# Replacing nanobody side chains against beta-2-glycoprotein 1

The target was beta-2-glycoprotein 1 from Acipenseroidei.

Target sequence: MNPFKKKNSVVEGVNAEYVLCICFIAETCQHLPAIPNGYTVVRQYDCKEKFEYRCHDNYILDGAVETQCEQTENQKPVCRASCVISVLRGRILYNNQKTWLHNLPERRVQHADRVAFYCKDKDRECGYPVYTQCLDGNLTIPSCYKEPSSFKYNLHYMTLPSEIQQC

Starting nanobody: QVQLQESGGGLVQAGGSLRLSCAASGRTDGIYAMAWFRQTPGKEREFVAAIILSDGRTLYADSVKGRLTISRGNAKNTVSLQMNVLKPDDTAVYYCAALRRTGGEPDEYWGQGTQVTVSS

The two are predicted to dock like this:
Amino acid sequence: MNPFKKKNSVVEGVNAEYVLCICFIAETCQHLPAIPNGYTVVRQYDCKEKFEYRCHDNYILDGAVETQCEQTENQKPVCRASCVISVLRGRILYNNQKTWLHNLPERRVQHADRVAFYCKDKDRECGYPVYTQCLDGNLTIPSCYKEPSSFKYNLHYMTLPSEIQQC
Amino acid sequence: QVQLQESGGGLVQAGGSLRLSCAASGRTDGIYAMAWFRQTPGKEREFVAAIILSDGRTLYADSVKGRLTISRGNAKNTVSLQMNVLKPDDTAVYYCAALRRTGGEPDEYWGQGTQVTVSS
């Protein structure tokens, strides 16, 4: 055990106001806290080892990042799943930008992301966005959305509801 | 009713060439675009090439650019696919398709397909 350790930097000429930083060599952590779809990393910060949750790829952390060795189960965060958009063809509104589904990596959006699909108002011959949200791996395609066929998409994508006059 | 008849499929050695043809019959008024798709067992049908019949404008899948060429045939509502420098990966059933519009949304029509086999 090292009862005394200064920070790496020393300000020459500064007196009496040093924060005493007592660093202890961490005990061997026998039970790292764990969460489904995630893991714990160790970071050293200001003479302390800190344990932080991370989520596996395609999940994001919902809740507190910091934890401790031997943490009890009280108030663990949750790794929330991203969503795969189940239709292949179209242009969505995502992050306030029109995005072709074939250009969206893996057709994937994150938990809590909002996405708009374009539907057509047949009476006015105009397009309008319908918002939906990714909720922990679940994203509902609006019932008014019509996925174009591969032929129409490759030939006539300019006539899609996303590309015509907005209502 | 539109009927599409593909022809020209067959067996060809790698590096060889083949020309597919497709002719539309039946209610062909209003056909404005024709296309080729292909399908291998266990996979979805893949877009290959399309042509707008009125002006000859063409569109190609990235995987076939420079080797496959779609063109209008001599007869009305006929298209061909010239296939050059063929590879074993080009082995598939090739389908002809057409879009017909007489008002409203266009209807899609498909041929029964022609087999192309490229041997190594």

All structures and changes in binding described here were computed predictions, not measurements.

## 1. A35G+A97V

The first design made the replacements A35G+A97V in the starting parent, where both alanines, in CDR1 and CDR3 respectively, rested against target F151. Predicted affinity went down sharply, and the parent was kept. No reliable binding pose emerged. Shrinking one side chain while enlarging the other may have misshaped the pocket for that aromatic ring.

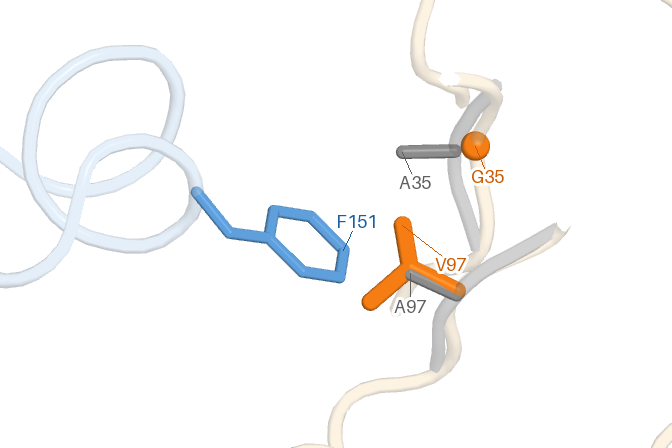
A35G+A97V on the parent's pose near target F151, with old side chains gray, new ones orange and target residues blue. Here and below, any dashes link polar atoms that lie close in one sampled model; the description keeps to bonds found in a majority of the models.

## 2. Y32S+R101K

Y32S+R101K replaced a CDR1 tyrosine that hydrogen-bonded to and pressed against target H156, and a CDR3 arginine without a consistent partner. The pair was predicted to enhance affinity, and this design became the parent. Binder S32 only grazed target Y157, while K101 stayed free. The bulky tyrosine may have cost more than its contacts repaid, though neither replacement was tested alone.

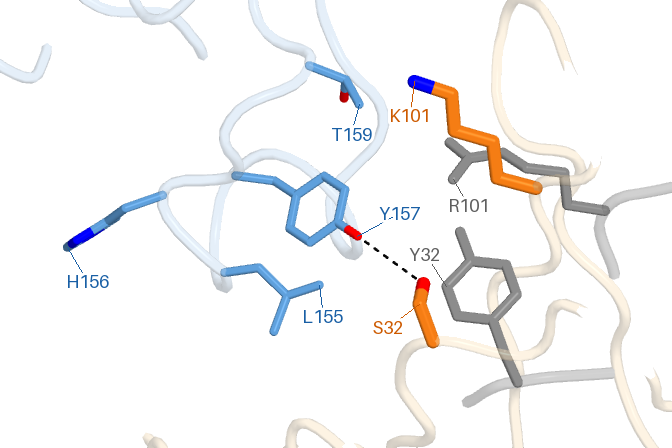
Y32S+R101K with target L155, H156, Y157 and T159.

## 3. A98S+L99F

A98S+L99F changed neighbors in CDR3, where A98 brushed target F151 and L99 lay against target F151 and K152. The combination was computed to be strongly unfavorable for binding and was dropped. The binder could not be placed with confidence, perhaps because a rigid ring did not fit the leucine's space.

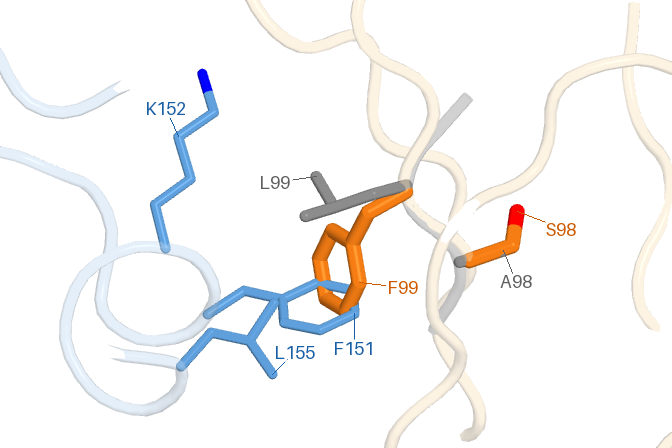
A98S+L99F on the parent's pose, with target F151, K152 and L155.

## 4. A33L+A98D

In A33L+A98D, both original alanines lightly touched target F151, and A33 in CDR1 also reached target L155. Modelled affinity declined steeply, so the parent stayed. No dependable pose was found. Extra bulk or a poorly solvated charge beside this hydrophobic patch could have been responsible.

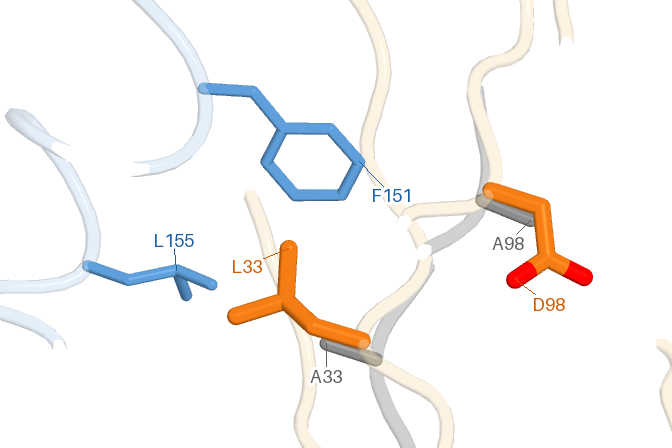
A33L+A98D on the parent's pose, with target F151 and L155.

## 5. S32Y+A33V

S32Y+A33V altered CDR1, where S32 skimmed target Y157 and A33 skimmed target F151 and L155. The replacements left the predicted hold looser than the parent's and were discarded. Binder Y32 regained its hydrogen bond and packing with target H156, and V33 met target F151, but binder L99 lost its packing against target K152. The larger side chains may have nudged the target's helix out of its seat.

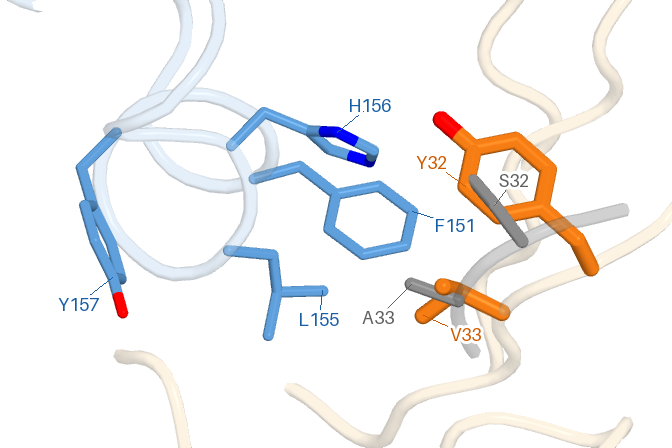
S32Y+A33V with target F151, L155, H156 and Y157.

## 6. S32M+M34L

S32M+M34L replaced CDR1 residues in faint contact with target Y157 and F151, respectively. The pair was predicted to spare affinity, and the parent was retained. Binder M32 settled against target M158, while L34 had no lasting contact. The new hydrophobic packing apparently brought no net benefit.

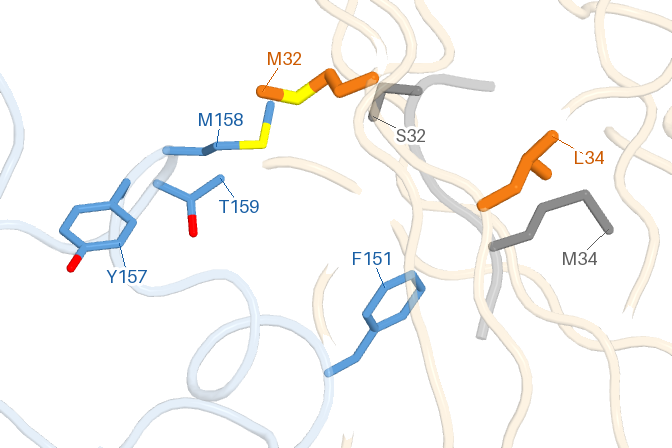
S32M+M34L with target F151, Y157, M158 and T159.

## 7. L53W+K101R

L53W+K101R changed a CDR2 leucine and a CDR3 lysine, neither in regular contact with the target. Predicted affinity stayed about the same, and neither replacement was kept. Binder W53 remained unengaged, and R101 just reached target Y157 and T159. Both positions were probably too peripheral in this parent to matter much.

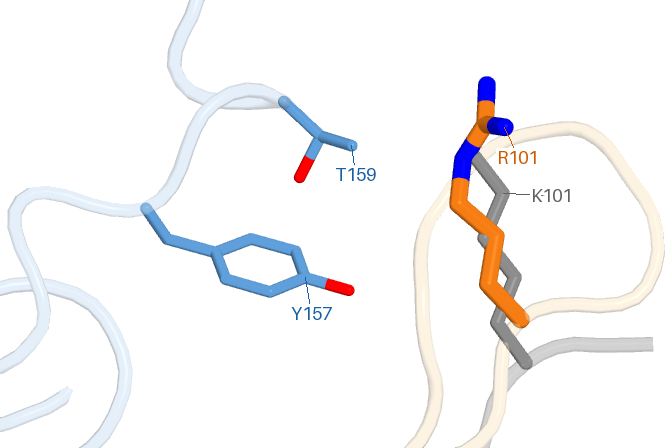
K101R with target Y157 and T159.

## 8. L59F+A98Y

Before L59F+A98Y, the CDR2 leucine leaned on target L155 and the CDR3 alanine grazed target F151. The design was predicted to roughly preserve affinity and did not displace the parent. Binder F59 spread across target L155, H156 and Y157, and Y98 still only grazed F151. A salt bridge between binder E105 and target K152 disappeared, possibly offsetting the broader packing.

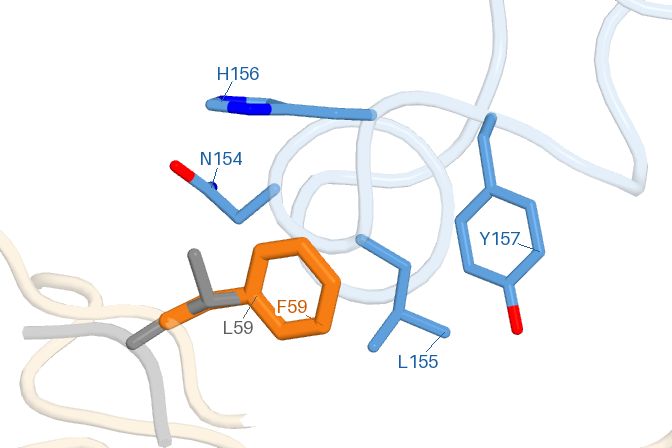
L59F with target N154, L155, H156 and Y157.

## 9. L59N+L99R

L59N+L99R put polar side chains in place of the leucine on target L155 and the leucine on target F151 and K152. This was highly unfavorable for predicted binding, and the parent stood. No convincing complex formed in the model. Arginine plausibly suited neither the nonpolar ring nor the positively charged lysine, although the asparagine may have contributed.

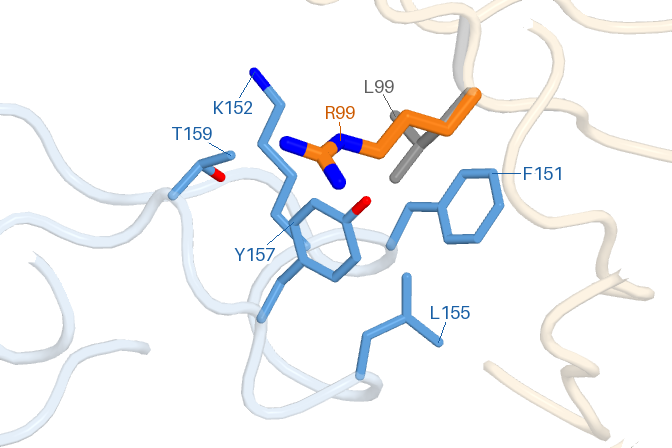
L99R on the parent's pose, near target F151, K152 and L155.

## 10. P106S+E108M

P106S+E108M changed the far end of CDR3. Binder P106 made a backbone hydrogen bond to target K152 and lay against it and T159, while binder E108 hydrogen-bonded to target S149 and flanked F151. Computed affinity declined greatly, and the design was set aside. Its pose was uncertain. Losing proline's rigidity or glutamate's hydrogen bond may have unsettled the loop.

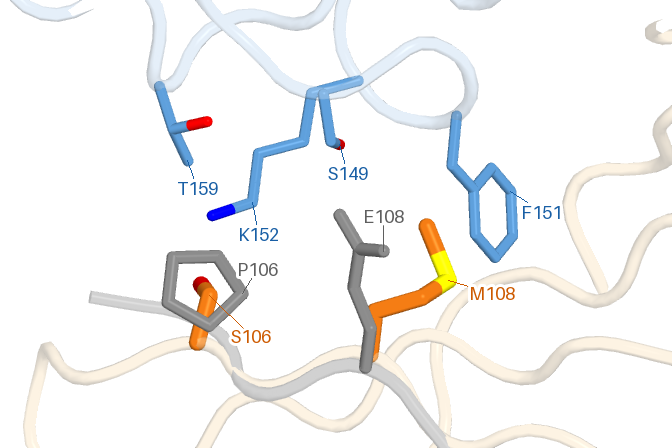
P106S+E108M on the parent's pose, with target S149, F151, K152 and T159.

## 11. L99I+E108T

L99I+E108T exchanged the leucine on target F151 and K152, and the glutamate on target S149 and F151, for beta-branched residues. The predicted hold was left far looser, so the parent remained. The binder adopted a different pose, with I99 against target V19 and I22, and T108 against V19. Those contacts more likely reflected a lost fit around target F151 than a useful new site.

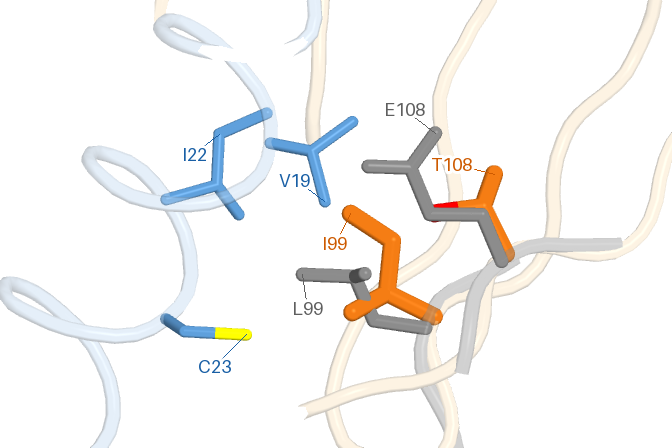
L99I+E108T with target V19, I22 and C23, the parent overlaid on the variant's pose.

## 12. G103K+P106Y

G103K+P106Y replaced an unengaged CDR3 glycine and the proline beside target K152 and T159. The pair boosted predicted affinity and gave the next parent.

Binder Y106 kept the backbone hydrogen bond to target K152 and lay against target M158 and T159, while K103 brushed target D123. Elsewhere, binder R57 met target Y157, and the G104 backbone bonded to target K120. Binder E105 traded its salt bridges with target K120 and K152 for packing on K122. The loop seemed to have resettled, perhaps helped by the good match between an aromatic ring and methionine.

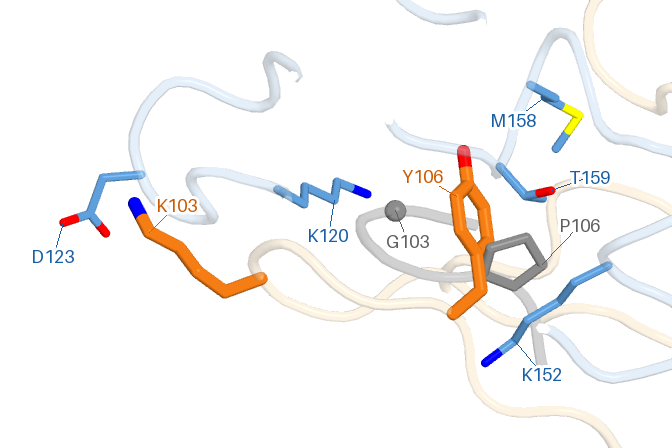
G103K+P106Y with target K120, D123, K152, M158 and T159.

## 13. I52V+L99T

I52V+L99T shortened a CDR2 isoleucine touching target M158 and the CDR3 leucine touching target F151 and K152. Predicted affinity went far down, and the pair was rejected. No trustworthy pose remained. Small, polar threonine probably could not cover the target's ring as leucine had.

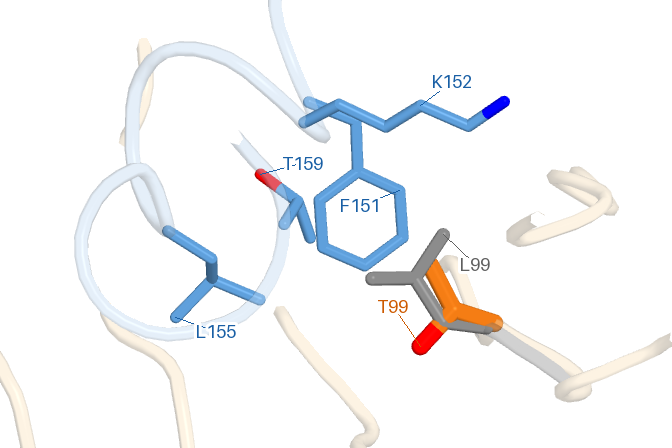
L99T on the parent's pose, with target F151, K152, L155 and T159.

## 14. L99G+E105Y

L99G+E105Y removed that same leucine side chain and replaced the CDR3 glutamate lying along target K122. The design was predicted to reduce affinity severely and went no further. Its contacts could not be assigned reliably. Glycine may have opened a cavity beside target F151, though the tyrosine's share was unknown.

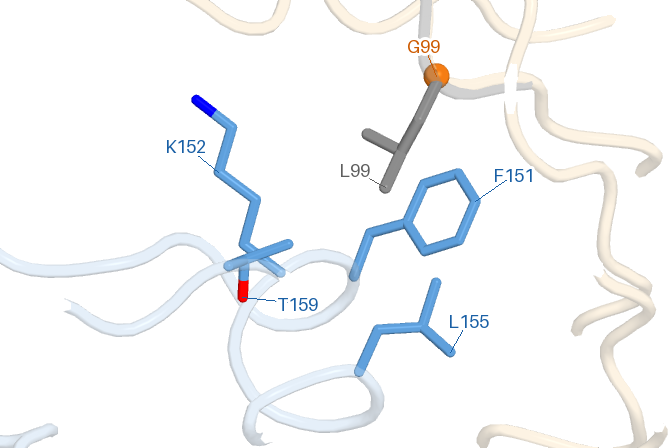
L99G on the parent's pose, with target F151, K152, L155 and T159.

## 15. I52V+L59S

I52V+L59S trimmed CDR2, where I52 rested on target M158 and L59 now only skimmed target N154, L155 and Y157. The replacements were favorable for predicted binding, and this design became the parent.

Binder V52 lay against target Y157, and S59 hydrogen-bonded to the backbone of target N154. Binder A50 also gained packing on target L155, and K103 formed a salt bridge with target D123. Smaller side chains may have allowed a closer approach, with serine's hydroxyl suiting an accessible backbone. Since I52V also appeared in design 13, L99T was the likelier cause of that loss.

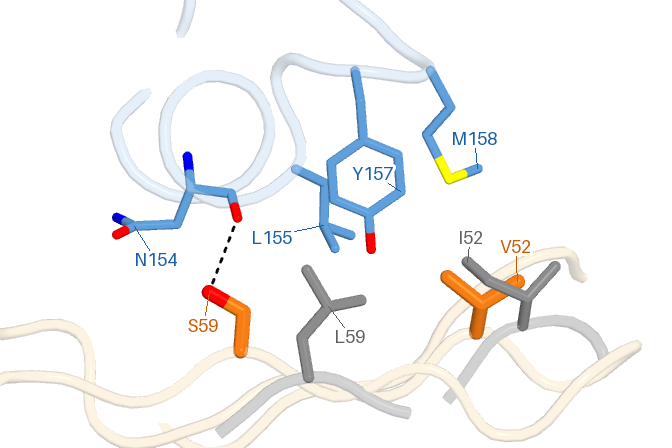
I52V+L59S with target N154, L155, Y157 and M158.

## 16. L99F+G104L

L99F+G104L enlarged the leucine against target F151 and K152, and the CDR3 glycine whose backbone bonded to target K120 and E125. Modelled affinity declined drastically, and the parent was kept. The binder found no well-defined position. Phenylalanine may again have crowded the helix, or the loop may have needed glycine's backbone freedom.

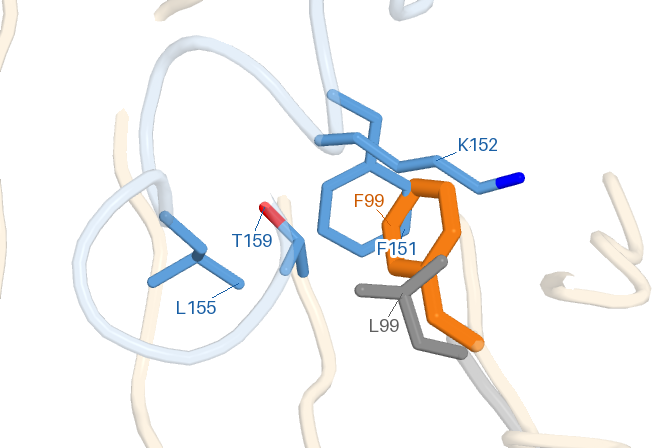
L99F on the parent's pose, with target F151, K152, L155 and T159.

## 17. A35L+K103R

A35L+K103R changed the CDR1 alanine against target F151 and the CDR3 lysine paired with target D123. It left the predicted hold much looser and was not carried forward. No credible pose was obtained. Because arginine kept the positive charge, leucine overfilling the pocket was the more plausible explanation.

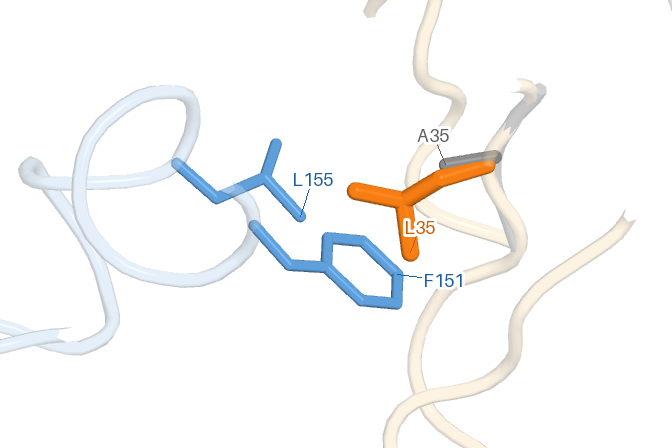
A35L on the parent's pose, with target F151 and L155.

## What the predictions favored

Design 15 was the best overall, carrying Y32S+I52V+L59S+R101K+G103K+P106Y. Its predicted binding was far better than the starting nanobody's, although confidence in the modelled interface was only moderate.

Final nanobody: QVQLQESGGGLVQAGGSLRLSCAASGRTDGISAMAWFRQTPGKEREFVAAIVLSDGRTSYADSVKGRLTISRGNAKNTVSLQMNVLKPDDTAVYYCAALRKTKGEYDEYWGQGTQVTVSS

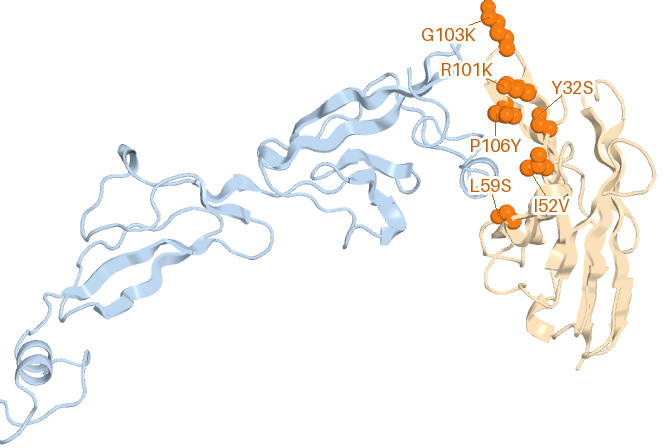
The final complex, with the target pale blue, the binder pale orange and side chains that differ from the start as orange spheres.

The predictions favored a closely fitted pocket for the target's helical F151, lined by the binder's small A35 and A97, framework F37 and aliphatic L99. Binder E108 bordered it and hydrogen-bonded to target S149, while framework F47 supported target N154.

Around that core, the favored binder had a small serine at 32, compact nonpolar A50 and V52 against target L155 and Y157, and a hydroxyl at 59 for the target's N154 backbone. In CDR3, aromatic Y106 covered target M158 and T159, and G104 offered backbone hydrogen bonds. Charges were complementary: binder K101 and K103 met target E125 and D123, and binder E105 met target K122 and K146.

Replacements always came in pairs, so individual roles remained inferences. Even so, every design that altered binder A35, A97, L99 or E108 fared far worse, and both that enlarged A33 lost ground. The predictions favored adjusting the surrounding loops while avoiding changes of size, shape or charge in the pocket for target F151.